The binder covers a largely helical surface of integration host factor subunit beta, together with the neighbouring strands and loops. The target is one half of a bacterial protein that bends DNA.

Target sequence: MTKAELISEVARKTGLPRKDVGLVINAVLEALKEAFFRKERVELRGFGVFMTKTRKPRVGRNPRTKEEVRIPSRTVVVFKPSKVIKENL

Starting minibinder, 94 residues: SSARVERYIRRARALLGDDADRGELEALFRDPSIATAALGVLAFIRAVGELSREIALRVFRKAARLSGRRPTPEHDRLFLRLYERAIERWRRSQ

Every structure and binding outcome here is a prediction, with no measurement behind it. The starting design is the current lead at the outset, and the modelling finds no reliable placement for it on the target.

The binder bearing p.Ile55Met is predicted to engage the target far more tightly than the current lead does. A definite complex appears, with Met55, in binder helix 4, resting on Val42 of a target strand. Methionine is unbranched and flexible, and may settle there in a way that β-branched isoleucine cannot. This mutant becomes the current lead.

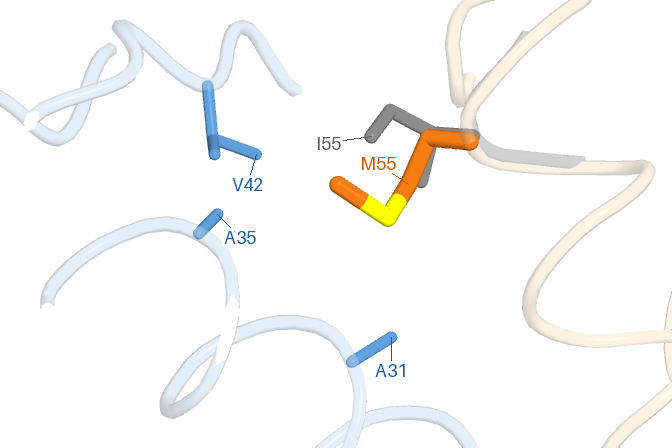
Replacement p.Ile55Met near target Ala31, Ala35 and Val42, with the old side chain gray, the new one orange and target residues blue. Dashes in these pictures mark polar contacts in a single prediction; the text counts only contacts that most of the models share.

The p.Val59Ile mutant is expected to bind much less strongly. Val59, also in helix 4, lies against target Ala27 and Val28, whereas isoleucine keeps only Val28. Binder Leu51 and Arg91 lose their packing on target Leu44 and Arg45, respectively, though binder Trp90 reaches Arg45. One extra carbon may be enough to disturb a close fit.

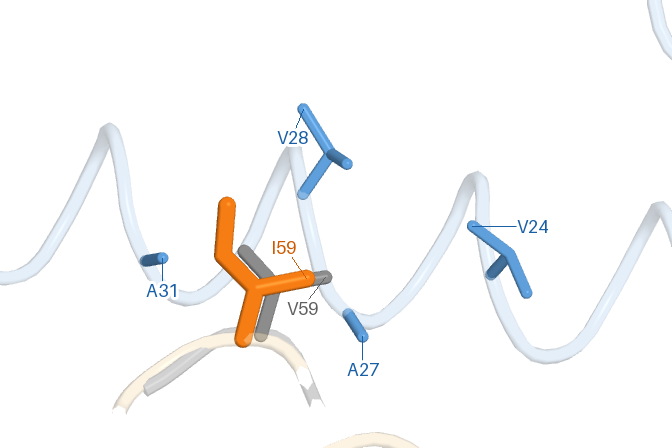
Replacement p.Val59Ile with target Val24, Ala27, Val28 and Ala31.

Incorporating p.Leu66Arg is expected to leave affinity about the same. This helix 4 position trades a hydrophobic contact with target Ala27 for a salt bridge to target Glu30. Gain and loss plausibly cancel in this background, and the current lead keeps Leu66.

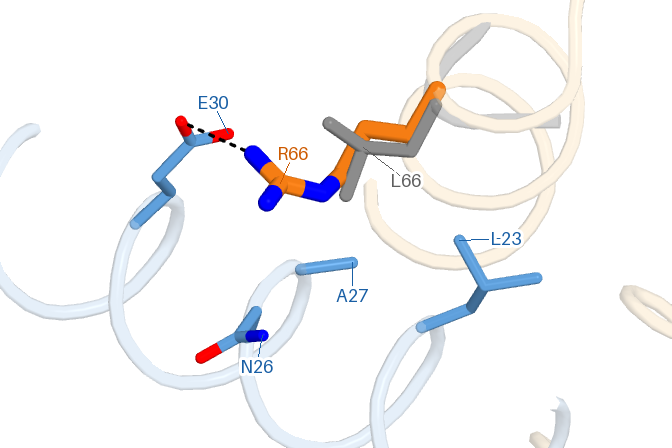
Replacement p.Leu66Arg with target Leu23, Asn26, Ala27 and Glu30.

A quick computed pass on p.Phe44Asp suggests that it hurts binding badly. Phe44, in binder helix 3, sits on target Val28; with aspartate, no dependable complex emerges. A short, charged side chain is presumably a poor substitute for a ring against this nonpolar surface.

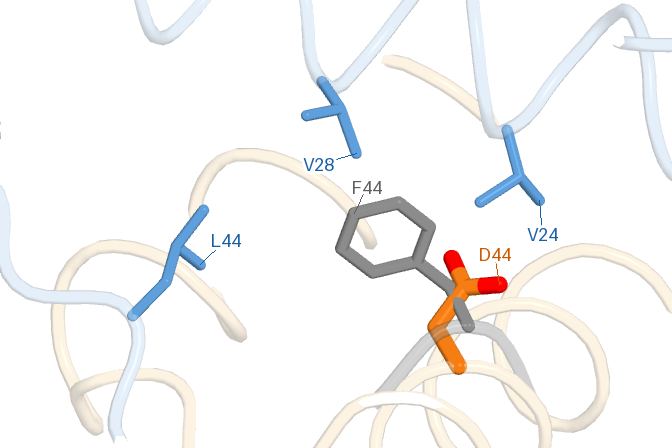
Replacement p.Phe44Asp, overlaid on the earlier pose, with target Val24, Val28 and Leu44.

Next to the current lead, the p.Met55Arg mutant is predicted to bind far worse. Methionine's contact with target Val42 gives way to an uncertain placement of the whole binder. Arginine is also long and flexible, but its charge is probably costly to bury here.

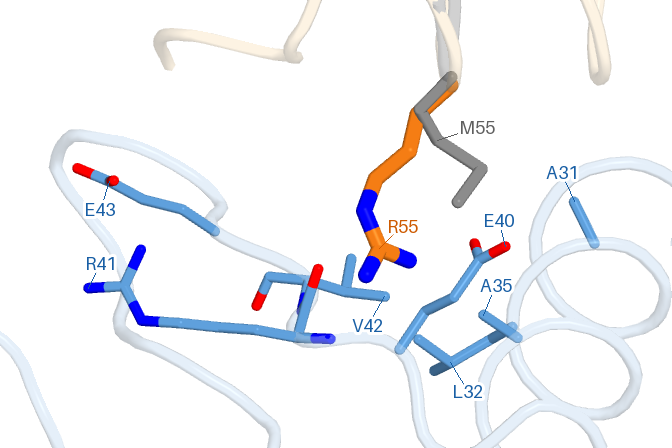
Replacement p.Met55Arg, overlaid on the earlier pose, with target residues including Ala31, Leu32, Glu40 and Val42.

The binder bearing p.Gly40Phe is modelled as engaging the target much less tightly than the current lead does. Gly40, in helix 3, only grazes target Val24, and the mutant has no well-defined binding mode. Glycine may be what lets the helices approach closely, leaving no room for a ring.

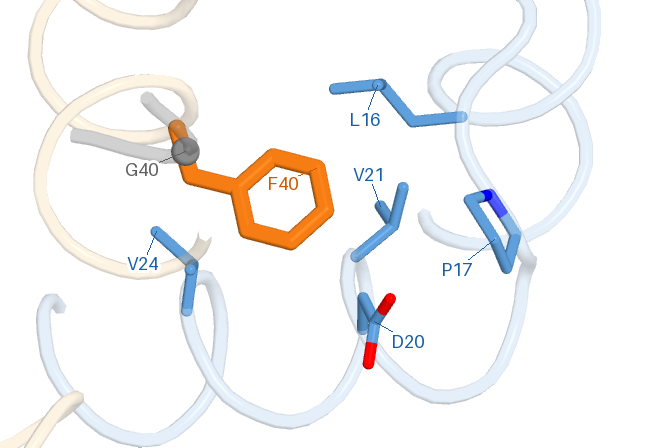
Replacement p.Gly40Phe with target Leu16, Pro17, Asp20, Val21 and Val24.

The p.Phe44Tyr mutant is computed to bind far less strongly. Adding just a hydroxyl to the ring that rests on target Val28 leaves the complex unresolved. The site may offer neither space nor a hydrogen-bond partner for that group.

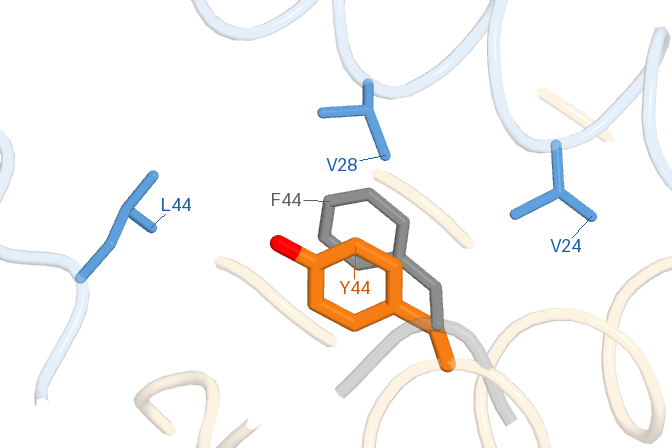
Replacement p.Phe44Tyr with target Val24, Val28 and Leu44.

Incorporating p.Arg91Tyr is predicted to reduce affinity sharply. Arg91, in binder helix 5, lies against target Arg45 despite their shared positive charge, and with tyrosine the binder finds no convincing position. Arginines can stack on one another, but the contacts do not explain so large a loss.

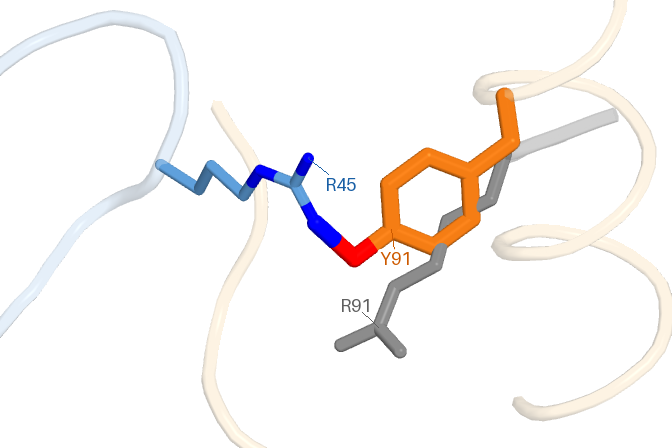
Replacement p.Arg91Tyr with target Arg45.

At a first computed look, p.Phe44Leu seems very damaging to binding. Phenylalanine covers target Val28, while the leucine mutant cannot be placed with confidence. Taken with aspartate and tyrosine, this suggests that the site needs the size and flat shape of the ring as well as its nonpolar character.

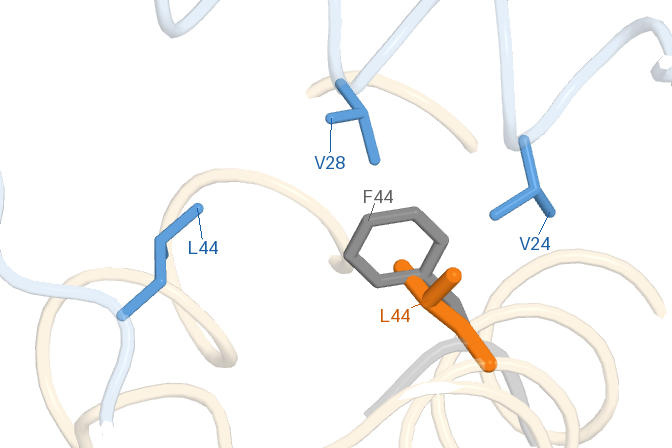
Replacement p.Phe44Leu with target Val24, Val28 and Leu44.

Compared with the current lead, the p.Val48Ser mutant is predicted to bind worse. Val48, in helix 3, brushes target Phe47; serine makes no lasting contact. Binder Arg11 leaves target Leu16, binder Phe44 leaves target Val28, and binder Glu50 loses its salt bridge to target Arg45. New contacts from binder Met55 to target Leu32 and binder Leu66 to target Asn26 apparently do not compensate. Nonpolar bulk at 48 may steady the surrounding interface.

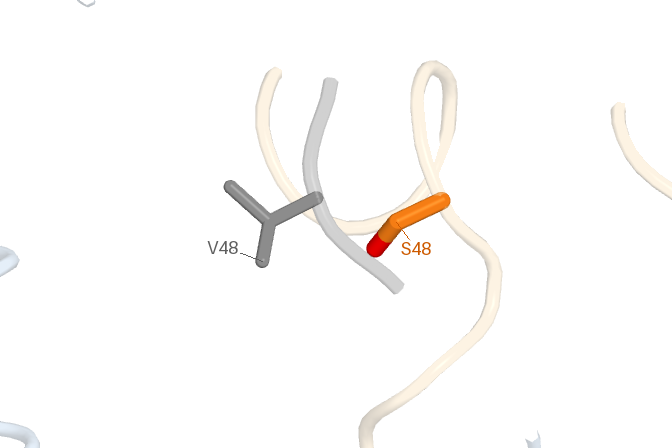
Replacement p.Val48Ser, with the old binder overlaid on the new pose and no target residue near enough to draw.

The binder bearing p.Val59Trp is expected to engage the target far less tightly than the current lead does. Valine fits against target Ala27 and Val28, but tryptophan yields no credible complex. As with isoleucine, the likely problem is too much side chain for the space.

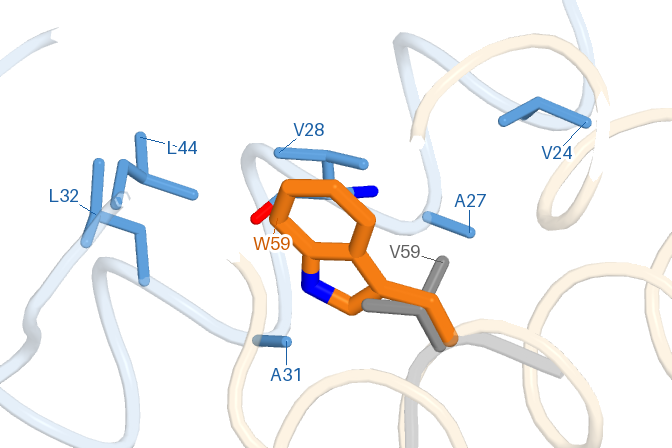
Replacement p.Val59Trp, overlaid on the earlier pose, with target residues including Ala27, Val28, Ala31 and Leu44.

The p.Ser67Glu mutant is predicted to bind much more weakly. Ser67, in helix 4, makes glancing contact with target Leu23, and glutamate leaves the binder's position in doubt. A larger, charged group may sit badly beside leucine, though so light a contact explains little.

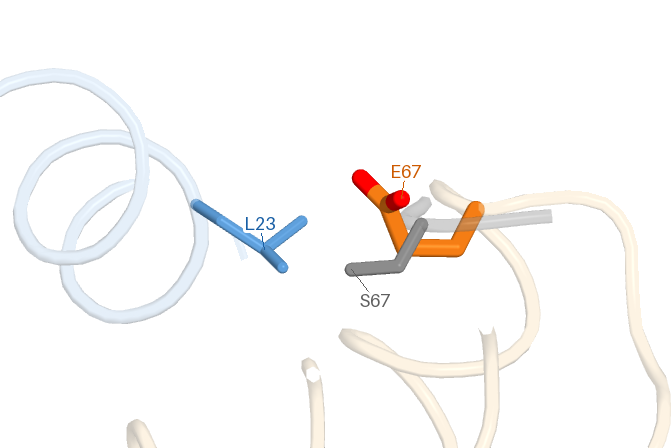
Replacement p.Ser67Glu with target Leu23.

Incorporating p.Met55Phe is not expected to alter affinity appreciably. The ring keeps target Val42 and adds Ala31 and Leu32. Elsewhere, binder Ser67 settles on target Leu23, and binder Trp90 meets target Arg45 and Gly46 as binder Arg91 loses its packing on Arg45. The site seems to accept either long hydrophobic side chain, with no net gain from broader contact. Met55 stays.

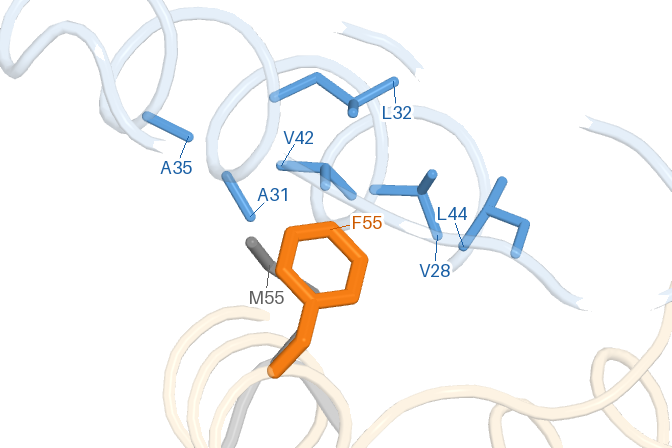
Replacement p.Met55Phe with target residues including Ala31, Leu32 and Val42.

A quick computed pass on p.Val48Ile suggests that it helps binding. Where valine only brushes target Phe47, isoleucine also reaches Val10 and Gly46, all lightly. The added carbon probably fills spare room, consistent with the loss seen for smaller, polar serine. This mutant becomes the current lead, carrying Ile48 and Met55.

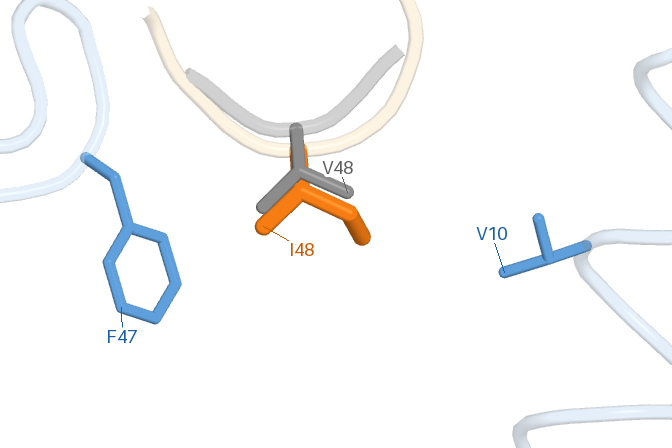
Replacement p.Val48Ile with target Val10 and Phe47.

Next to the current lead, the p.Lys62Glu mutant is predicted to bind worse. Lys62, in helix 4, lies along target Ala27, Glu30 and Ala31 and forms a salt bridge with Glu34. Glutamate keeps only the Ala27 packing and brings a negative charge close to Glu34. That reversal likely outweighs a new hydrogen bond from binder Arg11 to the backbone of target Gly15 and new packing of binder Trp90 on target Arg45.

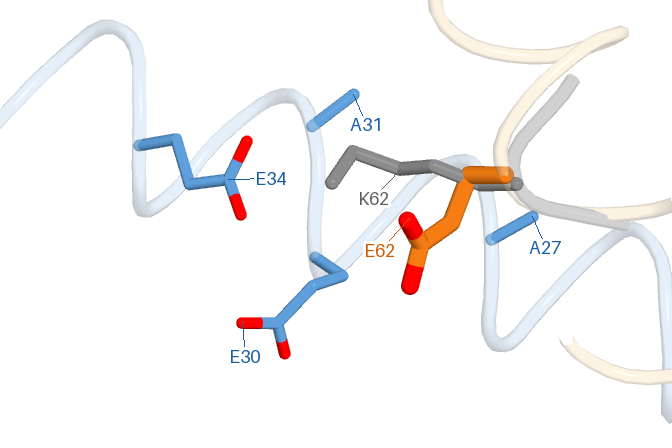
Replacement p.Lys62Glu with target Ala27, Glu30, Ala31 and Glu34.

The binder bearing p.Ala47Gln is modelled as engaging the target about as tightly as the current lead does. Ala47, in helix 3, skims target Lys13 and Thr14, while glutamine rests more fully on Thr14. The position seems open enough to take a longer, polar side chain without benefiting from it. Ala47 stays.

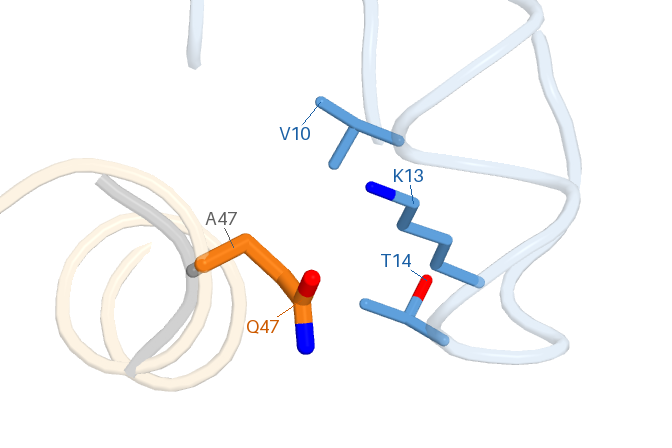
Replacement p.Ala47Gln with target Val10, Lys13 and Thr14.

The p.Leu66Arg mutant, now built on the Ile48 background, is predicted to bind more strongly. Arginine again gives up target Ala27 for a salt bridge to Glu30, but this time it also lies against Leu23. Binder Lys62 gains its own salt bridge to Glu30, and binder Val41 meets target Val24. Since Ile48 is the only difference from the earlier, neutral attempt, it may seat the binder so that arginine provides packing as well as charge pairing. This mutant becomes the current lead.

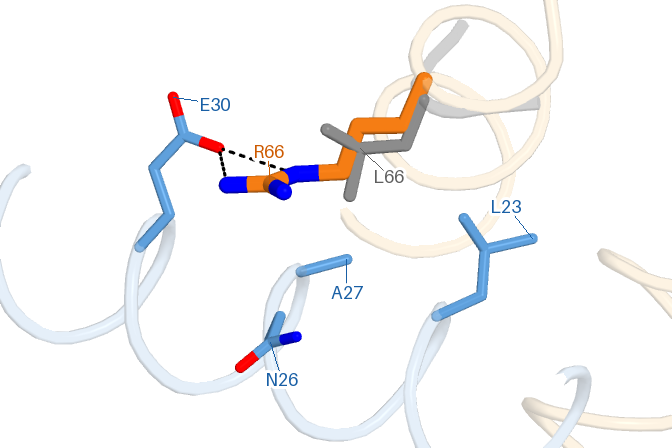
Replacement p.Leu66Arg on the Ile48 background, with target Leu23, Asn26, Ala27 and Glu30.

Incorporating p.Val59Ile into this lead is predicted to reduce affinity greatly. Isoleucine retains both target Ala27 and Val28 this time, and binder Ile48 presses on target Phe47. However, binder Leu39 and Ala43 lose target Leu16, and binder Val41 loses target Val24. The extra bulk may lever part of helix 3 away, and Val59 stays.

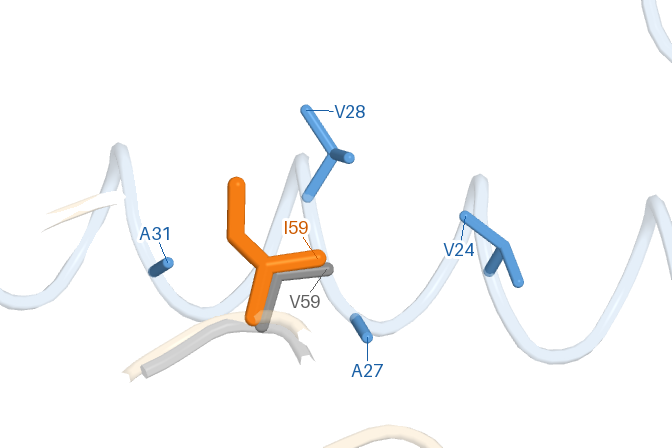
Replacement p.Val59Ile on the Ile48 and Arg66 background, with target Val24, Ala27, Val28 and Ala31.

The best design overall carries p.Ile55Met, p.Val48Ile and p.Leu66Arg. It has a confidently modelled interface and is predicted to bind far better than the starting design.

Final sequence: SSARVERYIRRARALLGDDADRGELEALFRDPSIATAALGVLAFIRAIGELSREMALRVFRKAARRSGRRPTPEHDRLFLRLYERAIERWRRSQ

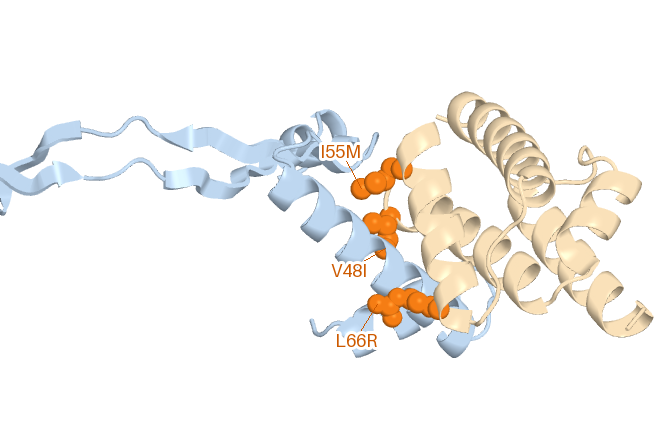
The whole final complex, with the target pale blue, the binder pale orange and side chains that differ from the start as orange spheres.

For this target, the predictions favor a closely fitted nonpolar centre on binder helices 3 and 4. They favor phenylalanine at 44 against target Val28 and Leu44, methionine or phenylalanine at 55 against target Val42, and isoleucine at 48 against target Leu6 and Val10. Small residues are preferred at the seemingly tight spots: glycine at 40 near target Val24, valine at 59 on target Ala27 and Val28, and serine at 67 beside target Leu23. Position 47 accepts alanine or glutamine.

Around that centre, the predictions favor positive charge facing target Glu30 and Glu34, from lysine at 62 and, with Ile48 present, arginine at 66. They also favor keeping binder Arg91 by target Arg45, which binder Glu50 holds through a salt bridge and a backbone hydrogen bond. They disfavor charge at 44 or 55, acidic residues at 62 or 67, a small polar residue at 48, added bulk at 40 or 59, and even close relatives of phenylalanine at 44.